# Substitutions in a minibinder for a Bacteroidota virulence factor family protein

The starting design is a 64-residue minibinder that rests its second and third helices, and the loop between them, against a virulence factor family protein from a Bacteroidota bacterium. All structures and outcomes here are computed rather than measured, and real binding may differ.

Target sequence: MKKLLVIISFAGLWNVVQAQKTSLPVSLYTSADTTKPLVFYISGDGGFNKFSTSFMQKLNKQGYAVIGLDAKDYFWHKKKPEDAAAAIEADINEINKTWKKQNIVLIGYSFGADVAPFMFKRFKPALAGKVYRLILLSPSTKTDFEIHVAQMLGWGKDSGESVPAEINRISIPVTIITGDDENEFPFSELTIKNKRLIKMPGGHHYDGNIDALCGQILLQTK

Starting binder sequence: QSYPARLENRAEVYEALLAIRERVIAAGGDPEVLGAVNQAISDIDYIDVDDLKQFLELVEEELN

Computed backbone of the complex, before any changes:
Amino acid sequence: MKKLLVIISFAGLWNVVQAQKTSLPVSLYTSADTTKPLVFYISGDGGFNKFSTSFMQKLNKQGYAVIGLDAKDYFWHKKKPEDAAAAIEADINEINKTWKKQNIVLIGYSFGADVAPFMFKRFKPALAGKVYRLILLSPSTKTDFEIHVAQMLGWGKDSGESVPAEINRISIPVTIITGDDENEFPFSELTIKNKRLIKMPGGHHYDGNIDALCGQILLQTK
Amino acid sequence: QSYPARLENRAEVYEALLAIRERVIAAGGDPEVLGAVNQAISDIDYIDVDDLKQFLELVEEELN
């Protein structure tokens, strides 16, 4: 909005409020590096904990502009996937008015990996055409688009929509990264051609090795 | 107020998880509940203290 940008210098409080208009609980990490895509990151059900914060900060240091969605905050109450996708799309488009990134990577971790395929499939063509890769970090097999404290820790039964079935509807490259100790995701049952599985030392948090994880992101986003 | 609600920090929550694990074992060692408690202990630094307290309340209810 030209009016908001032109008058920023003399309406400090007002300009700060107008600089980024998002409806979702997001964290923003800007980057001028034109060689890296925009990353839209959906956190796990721990939200912006030590793992997710370190991951986003390291990606940003490597030159990625990052929009991180706090899934704990947003999905604490059940969402319709249509509504979630529309809200995510609106926030990406609003932020990208300023950032102007032409290529986007959608990355989901754990709970975020489960919902990310459903979000991508519901983006309108203009946004979907900018998303050139989906990276899913330690996905499971079902989601009901709601965070459940007991299920965060493996207590109780998973319910909702099939994650593998939704991945099978995706035409862009899909990279799945899991720990060596994780064997629950049925990668070999995926029917899509353009898929890749990467195994990393450790379990659900990859032994805390954020450097190695972000190194894989660098390789996969080329 | 419940015992988990009185816990003030991550170190207290960690000790409470160790203690409740022994109670779960003594109560028959339900594999899902025991697995969840072990996961919370393993992931202590990655889970919000308030979520861990809510989880402890759920385990307390299961044991009672």

The two helices gather around a hydrophobic stretch of the target that includes Val149, Leu153 and Trp155. In the binder's loop, Tyr46 meets target Asn49, Phe51 and His205, while the binder's Asp48 and Asp51 form salt bridges with target Lys72.

## Glu32→Gln and Leu58→Ala

Binder residues Glu32, in helix 2, and Leu58, in helix 3, both touch target Trp155, and Glu32 also hydrogen-bonds to the backbone of target Gly156. With glutamine and alanine in their places, predicted affinity falls. No reliable pose emerges, though alanine probably covers less of the tryptophan.

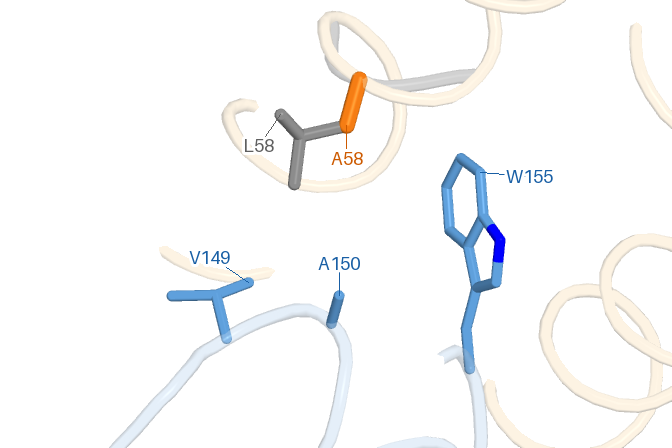
Leu58→Ala overlaid on the earlier pose, with the old side chain gray, the new one orange, and target Val149, Ala150 and Trp155 blue. Each close-up shows one of several predicted models, with close polar atoms joined by dashes; the text follows the consensus of the predictions, so the two can differ.

## Tyr46→Leu and Glu62→Gly

Leucine replaces Tyr46, which lies against target Phe51 and His205, and glycine replaces Glu62, a helix 3 neighbor of target Trp155. This variant is expected to be a weaker binder. Its placement is uncertain, but losing an aromatic ring or loosening the helix could each be costly.

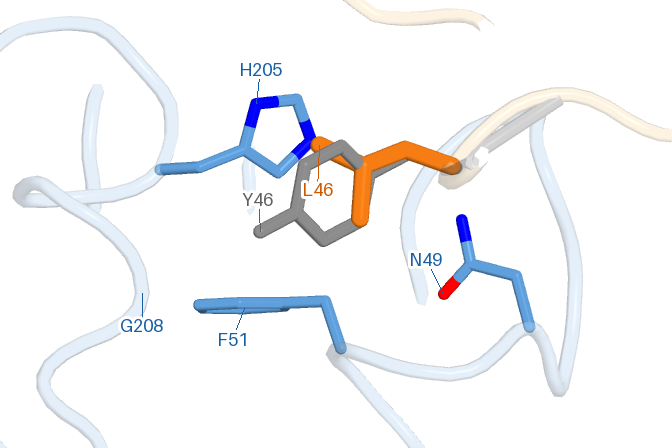
Tyr46→Leu overlaid on the earlier pose, near target Asn49, Phe51 and His205.

## Ala40→Gly and Phe55→Leu

Two binder side chains shrink: Ala40 in helix 2, touching target Leu153, and Phe55 in helix 3, touching target Leu153 and Trp155. Computed binding goes down. The complex is poorly defined, perhaps because both substitutions remove nonpolar surface from the same patch.

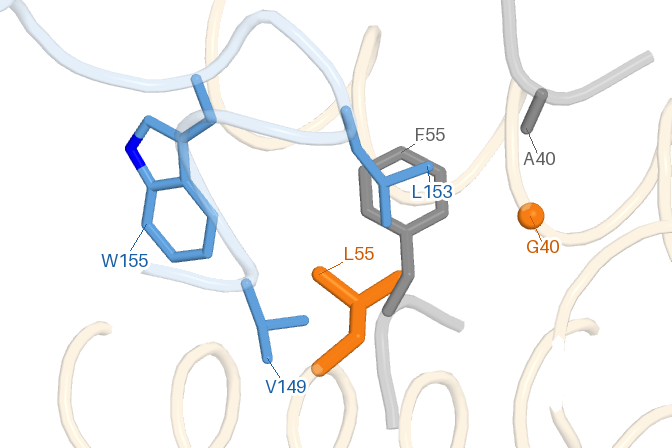
Phe55→Leu and Ala40→Gly with target Val149, Leu153 and Trp155.

## Gly35→Ala and Phe55→Leu

The same leucine at 55 now accompanies alanine at Gly35, a helix 2 position without a consistent target contact. Predicted affinity falls, leaving no dependable pose. Phe55→Leu is the common suspect in these two variants, although it is never tested alone.

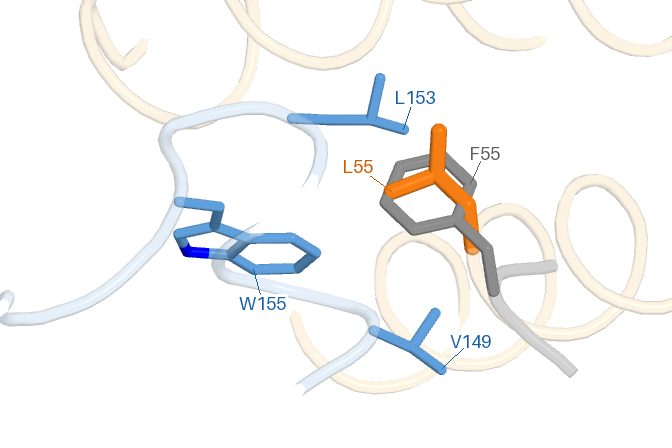
Phe55→Leu beside target Val149, Leu153 and Trp155.

## Glu32→Phe, Gln39→Tyr and Leu58→Phe

Aromatic rings replace Glu32 and Leu58, both on target Trp155, and Gln39, which reaches target Leu153 from helix 2. The expected result is a weaker binder. It cannot be placed with confidence, and three rigid rings may be more than this surface accommodates.

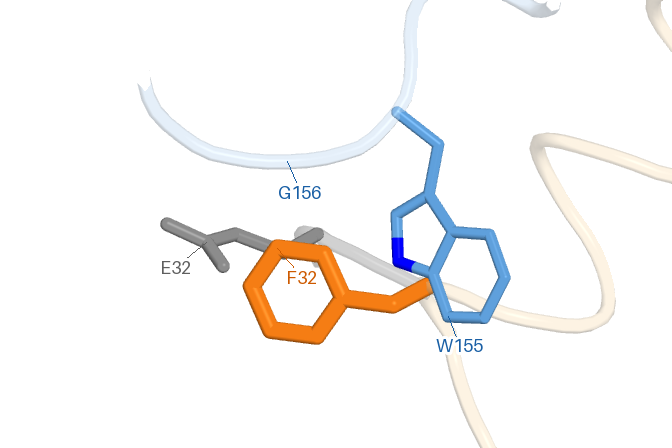
Glu32→Phe with target Trp155 and Gly156.

## Glu32→Gln, Phe55→Met and Val59→Ile

All three original residues touch target Trp155, with Phe55 also on target Leu153 and Glu32 bonded to target Gly156. Changing them to glutamine, methionine and isoleucine makes predicted affinity rise sharply, and this becomes the best design so far.

Gln32 lies against target Trp155 and shares a backbone hydrogen bond with it. Met55 spans target Val149, Met152 and Leu153, and Ile59 meets that same leucine. In the loop, Tyr46, Ile47 and Asp48 gain packing against target Lys50, Met152 and Lys72, respectively. Meanwhile, Val33 and Leu58 leave target Trp155, and Ala40 eases off target Leu153. Flexible methionine may follow the surface better than a flat ring, but the credit belongs to the trio.

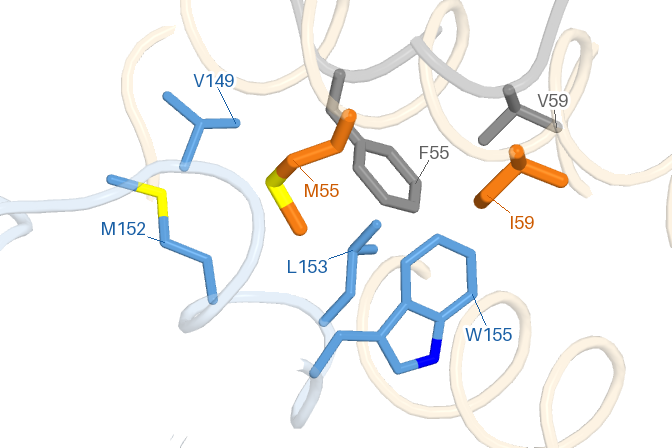
Phe55→Met and Val59→Ile with target Val149, Met152, Leu153 and Trp155.

## Glu8→Arg and Ala36→Gly

Glu8, in a binder loop, has no lasting contact with the target, while Ala36 in helix 2 sits against target Leu153 and Trp155. With arginine and glycine there, computed binding goes up, and both are carried forward.

Arg8 finds no stable partner either, and Gly36 only grazes those two target residues. The contacts do not explain the gain, though removing a methyl group might relieve crowding.

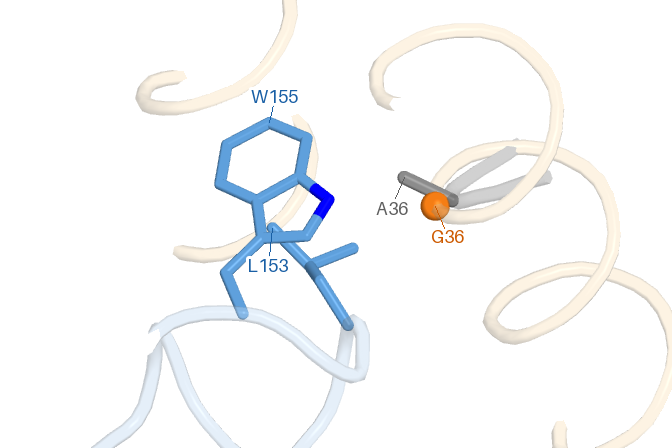
Ala36→Gly next to target Leu153 and Trp155.

## Met55→Glu and Leu58→Ala

Met55 covers target Val149, Met152 and Leu153, and Leu58 now rests on target Val149, Ala150 and Leu153. Swapping in glutamate and alanine is expected to give a much weaker binder. No clear pose remains, plausibly because a charge enters a greasy patch just as a neighboring side chain is cut short.

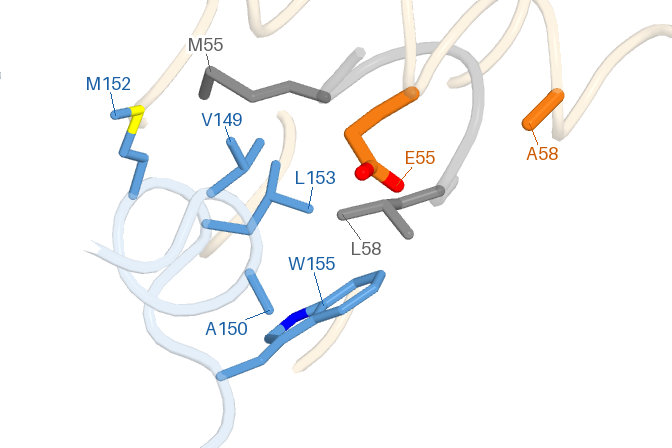
Met55→Glu and Leu58→Ala overlaid on the earlier pose, with target Val149, Ala150, Met152 and Leu153.

## Gln32→Glu and Gly36→Ala

Two starting residues return, replacing Gln32, which bonds to target Trp155, and Gly36, which skims target Leu153 and Trp155. Predicted affinity falls steeply.

The binder shifts. Glu32 holds no regular contact, Ala36 only brushes the target, and target Lys50 loses both its salt bridge to binder Asp45 and its contact with binder Tyr46. A neutral amide may suit the tryptophan better than a charge, or the added methyl may displace the helix.

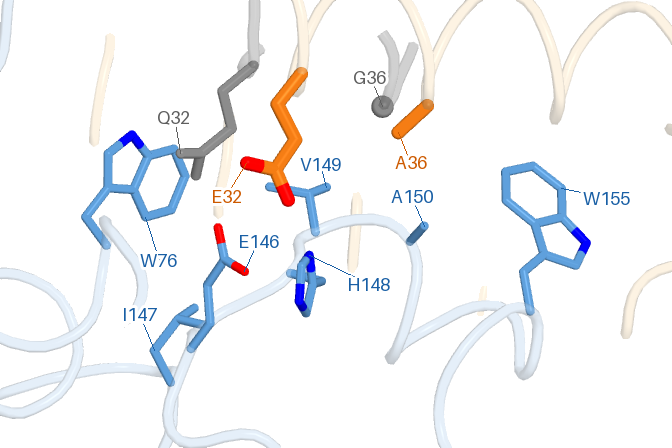
Gln32→Glu and Gly36→Ala with the old binder overlaid on the new pose, among target residues including Trp76, His148, Val149 and Trp155.

## Gly36→Ala and Ile59→Gln

Alanine again replaces the lightly touching Gly36, and glutamine replaces Ile59, a partner of target Leu153. Computed binding goes down a long way, and the pose becomes uncertain. A polar amide probably suits leucine poorly, though Ala36 may share the blame.

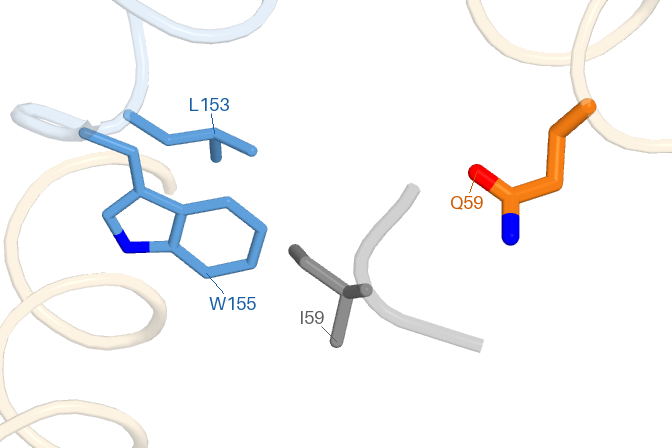
Ile59→Gln overlaid on the earlier pose, beside target Leu153 and Trp155.

## Ala40→Ser and Leu58→Glu

Ala40, now at the fringe of target Leu153, becomes serine, and Leu58, on target Val149, Ala150 and Leu153, becomes glutamate. This is expected to be a far weaker binder. There is no trustworthy structure, but burying a carboxylate against nonpolar residues is a likely cost.

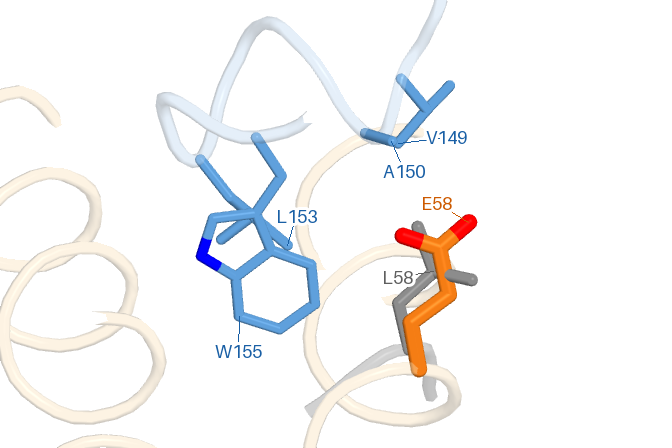
Leu58→Glu overlaid on the earlier pose, with target Val149, Ala150, Leu153 and Trp155.

## Val33→Leu, Gly35→Pro and Tyr46→Leu

In helix 2, Val33 and Gly35 make glancing contact with target Trp155 and Leu153, respectively, while Tyr46 nestles against target Lys50, Phe51 and His205. Replacing all three sends predicted affinity sharply down, with no settled pose. Proline could disrupt the helix, and leucine may not cover what the tyrosine does.

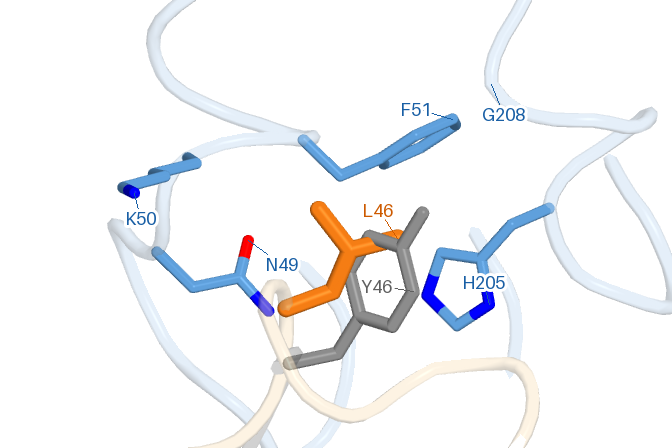
Tyr46→Leu among target Asn49, Lys50, Phe51 and His205.

## Asp51→Tyr and Leu58→Ile

Tyrosine replaces Asp51, which pairs with target Lys72 and touches target Met152 from helix 3. Isoleucine replaces Leu58 on the hydrophobic patch. Computed binding drops heavily, and the arrangement is unresolved. Tyrosine cannot keep the salt bridge, and isoleucine's branch near the backbone may also fit less well.

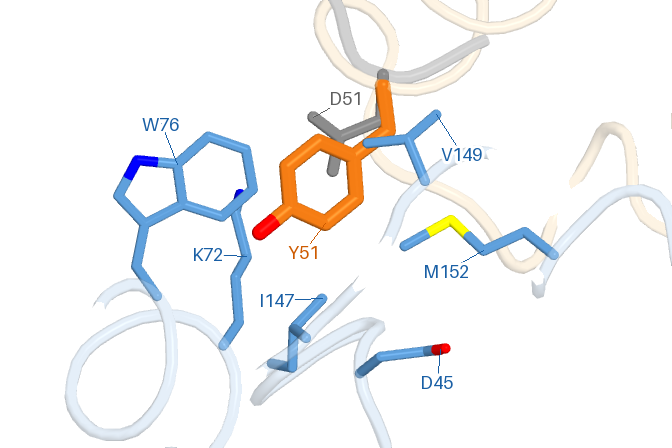
Asp51→Tyr with target residues including Lys72, Trp76 and Met152.

## Tyr46→Ser and Glu62→Ala

This variant trims Tyr46, on target Lys50, Phe51 and His205, and Glu62, on target Trp155. A much weaker binder is predicted, without a convincing pose. Serine could in principle keep the backbone hydrogen bond to target Asn49, so lost side-chain packing seems the likelier cause.

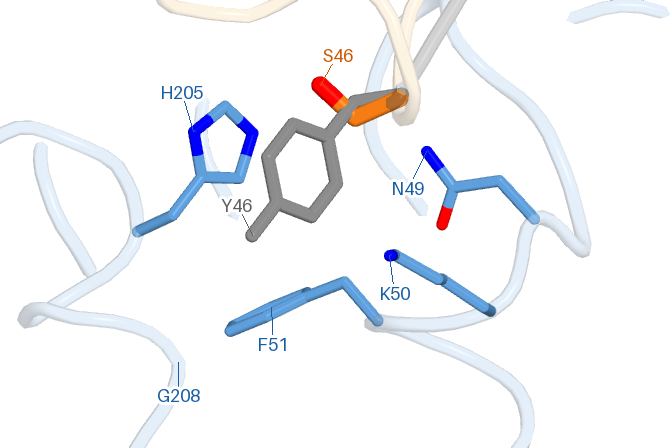
Tyr46→Ser overlaid on the earlier pose, near target Asn49, Lys50, Phe51 and His205.

## Tyr46→Leu and Asp51→Ser

Leucine takes Tyr46's place beside target Phe51 and His205, and serine takes Asp51's beside target Lys72. The fall in predicted affinity is large. The binder has no well-defined position, possibly because it gives up an aromatic contact and a charge pair together.

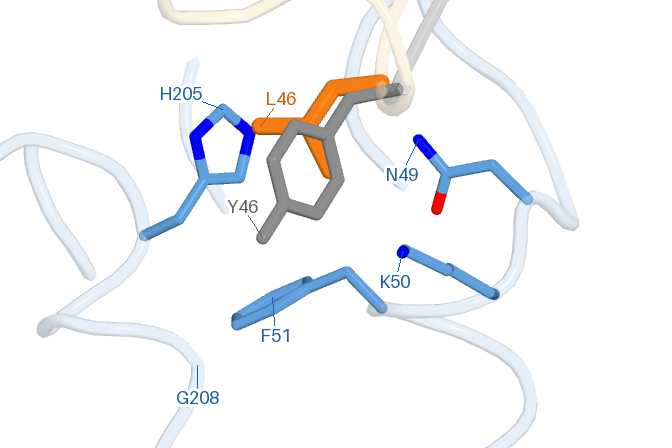
Tyr46→Leu overlaid on the earlier pose, with target Asn49, Lys50, Phe51 and His205.

## Gln39→Thr and Ile47→His

Gln39, against target Leu153, becomes threonine, and loop residue Ile47, against target Met152, becomes histidine. The variant is expected to be a stronger binder and takes over as the best design so far.

Both new residues keep those partners, and binder Asp48 gains a salt bridge to target Lys72, a pairing also seen at the start. Histidine may help position the loop, or compact threonine may sit better on the leucine, but their effects cannot be separated.

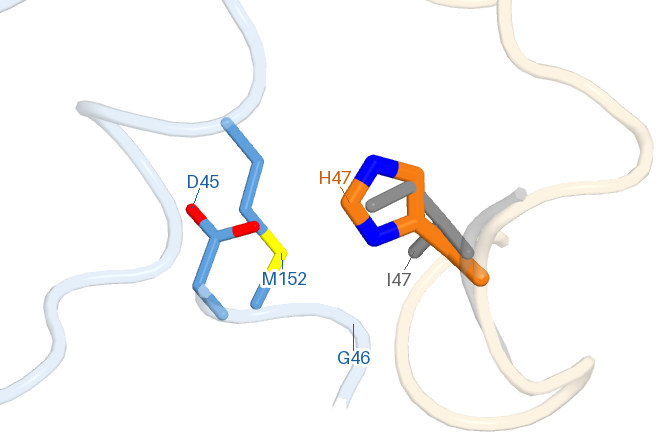
Ile47→His with target Asp45, Gly46 and Met152.

## Gln32→Phe, Met55→Ile and Glu62→Asp

Phenylalanine and aspartate replace Gln32 and Glu62, both on target Trp155, while isoleucine replaces Met55 across target Val149, Met152 and Leu153. Computed binding goes down sharply.

Phe32 and Asp62 retain the old contacts, and Leu58 and Ile59 even gain target Trp155. However, Ile55 misses target Val149, and Asp51 loses target Met152. This suggests that methionine's reach matters more than extra packing on the tryptophan, although any of the three substitutions could contribute.

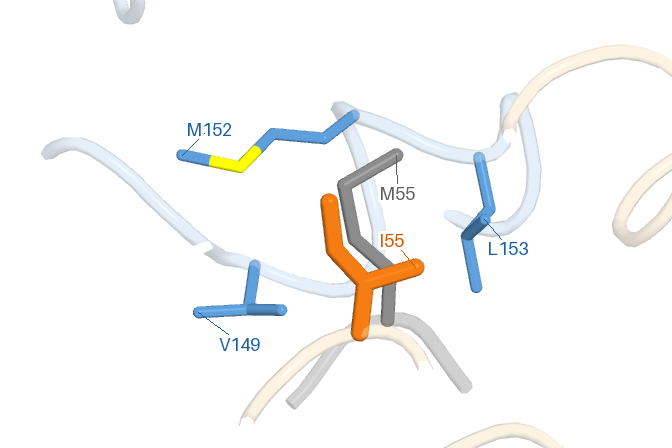
Met55→Ile with target Val149, Met152 and Leu153.

## The final design

The best design overall combines Glu8→Arg, Glu32→Gln, Ala36→Gly, Gln39→Thr, Ile47→His, Phe55→Met and Val59→Ile. Its predicted affinity is far above that of the start, and its interface is modelled with confidence.

Final binder sequence: QSYPARLRNRAEVYEALLAIRERVIAAGGDPQVLGGVNTAISDIDYHDVDDLKQMLELIEEELN

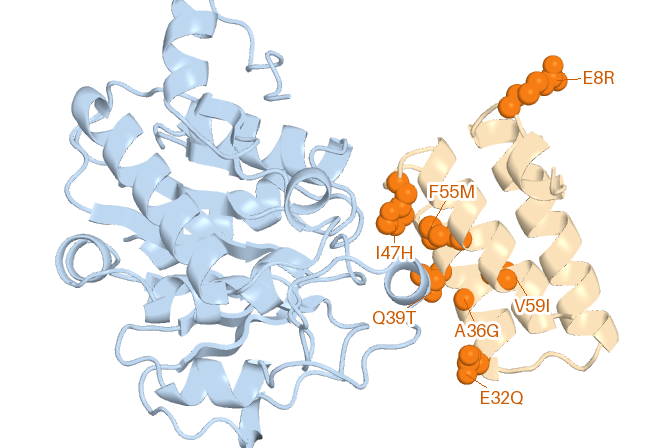
The final complex, with the target pale blue, the binder pale orange and side chains that differ from the start as orange spheres.

## What this target wants from a binder

Every variant carries several substitutions, so preferences at single positions are inferences. The predictions favor a fitted hydrophobic face on helix 3, with flexible methionine at 55, leucine at 58 and isoleucine at 59 together covering target Val149, Ala150, Met152 and Leu153. Around it, neutral Gln32 and the long side chain of Glu62 meet target Trp155, Thr39 touches target Leu153, and Gln54 touches target Val149. Position 36 appears best kept as small as possible.

In and near the loop, they favor an aromatic residue at 46 against target Lys50, Phe51 and His205, with histidine at 47 beside target Met152. Acidic side chains complete the interface, binder Asp45 pairing with target Lys50 and binder Asp48 and Asp51 with target Lys72.

The predictions argue against charged or polar residues at 55, 58 and 59, a shortened side chain at 58, leucine or isoleucine at 55, and proline in helix 2. They also disfavor giving up the ring at 46 or the acid at 51, and adding aromatic bulk around target Trp155.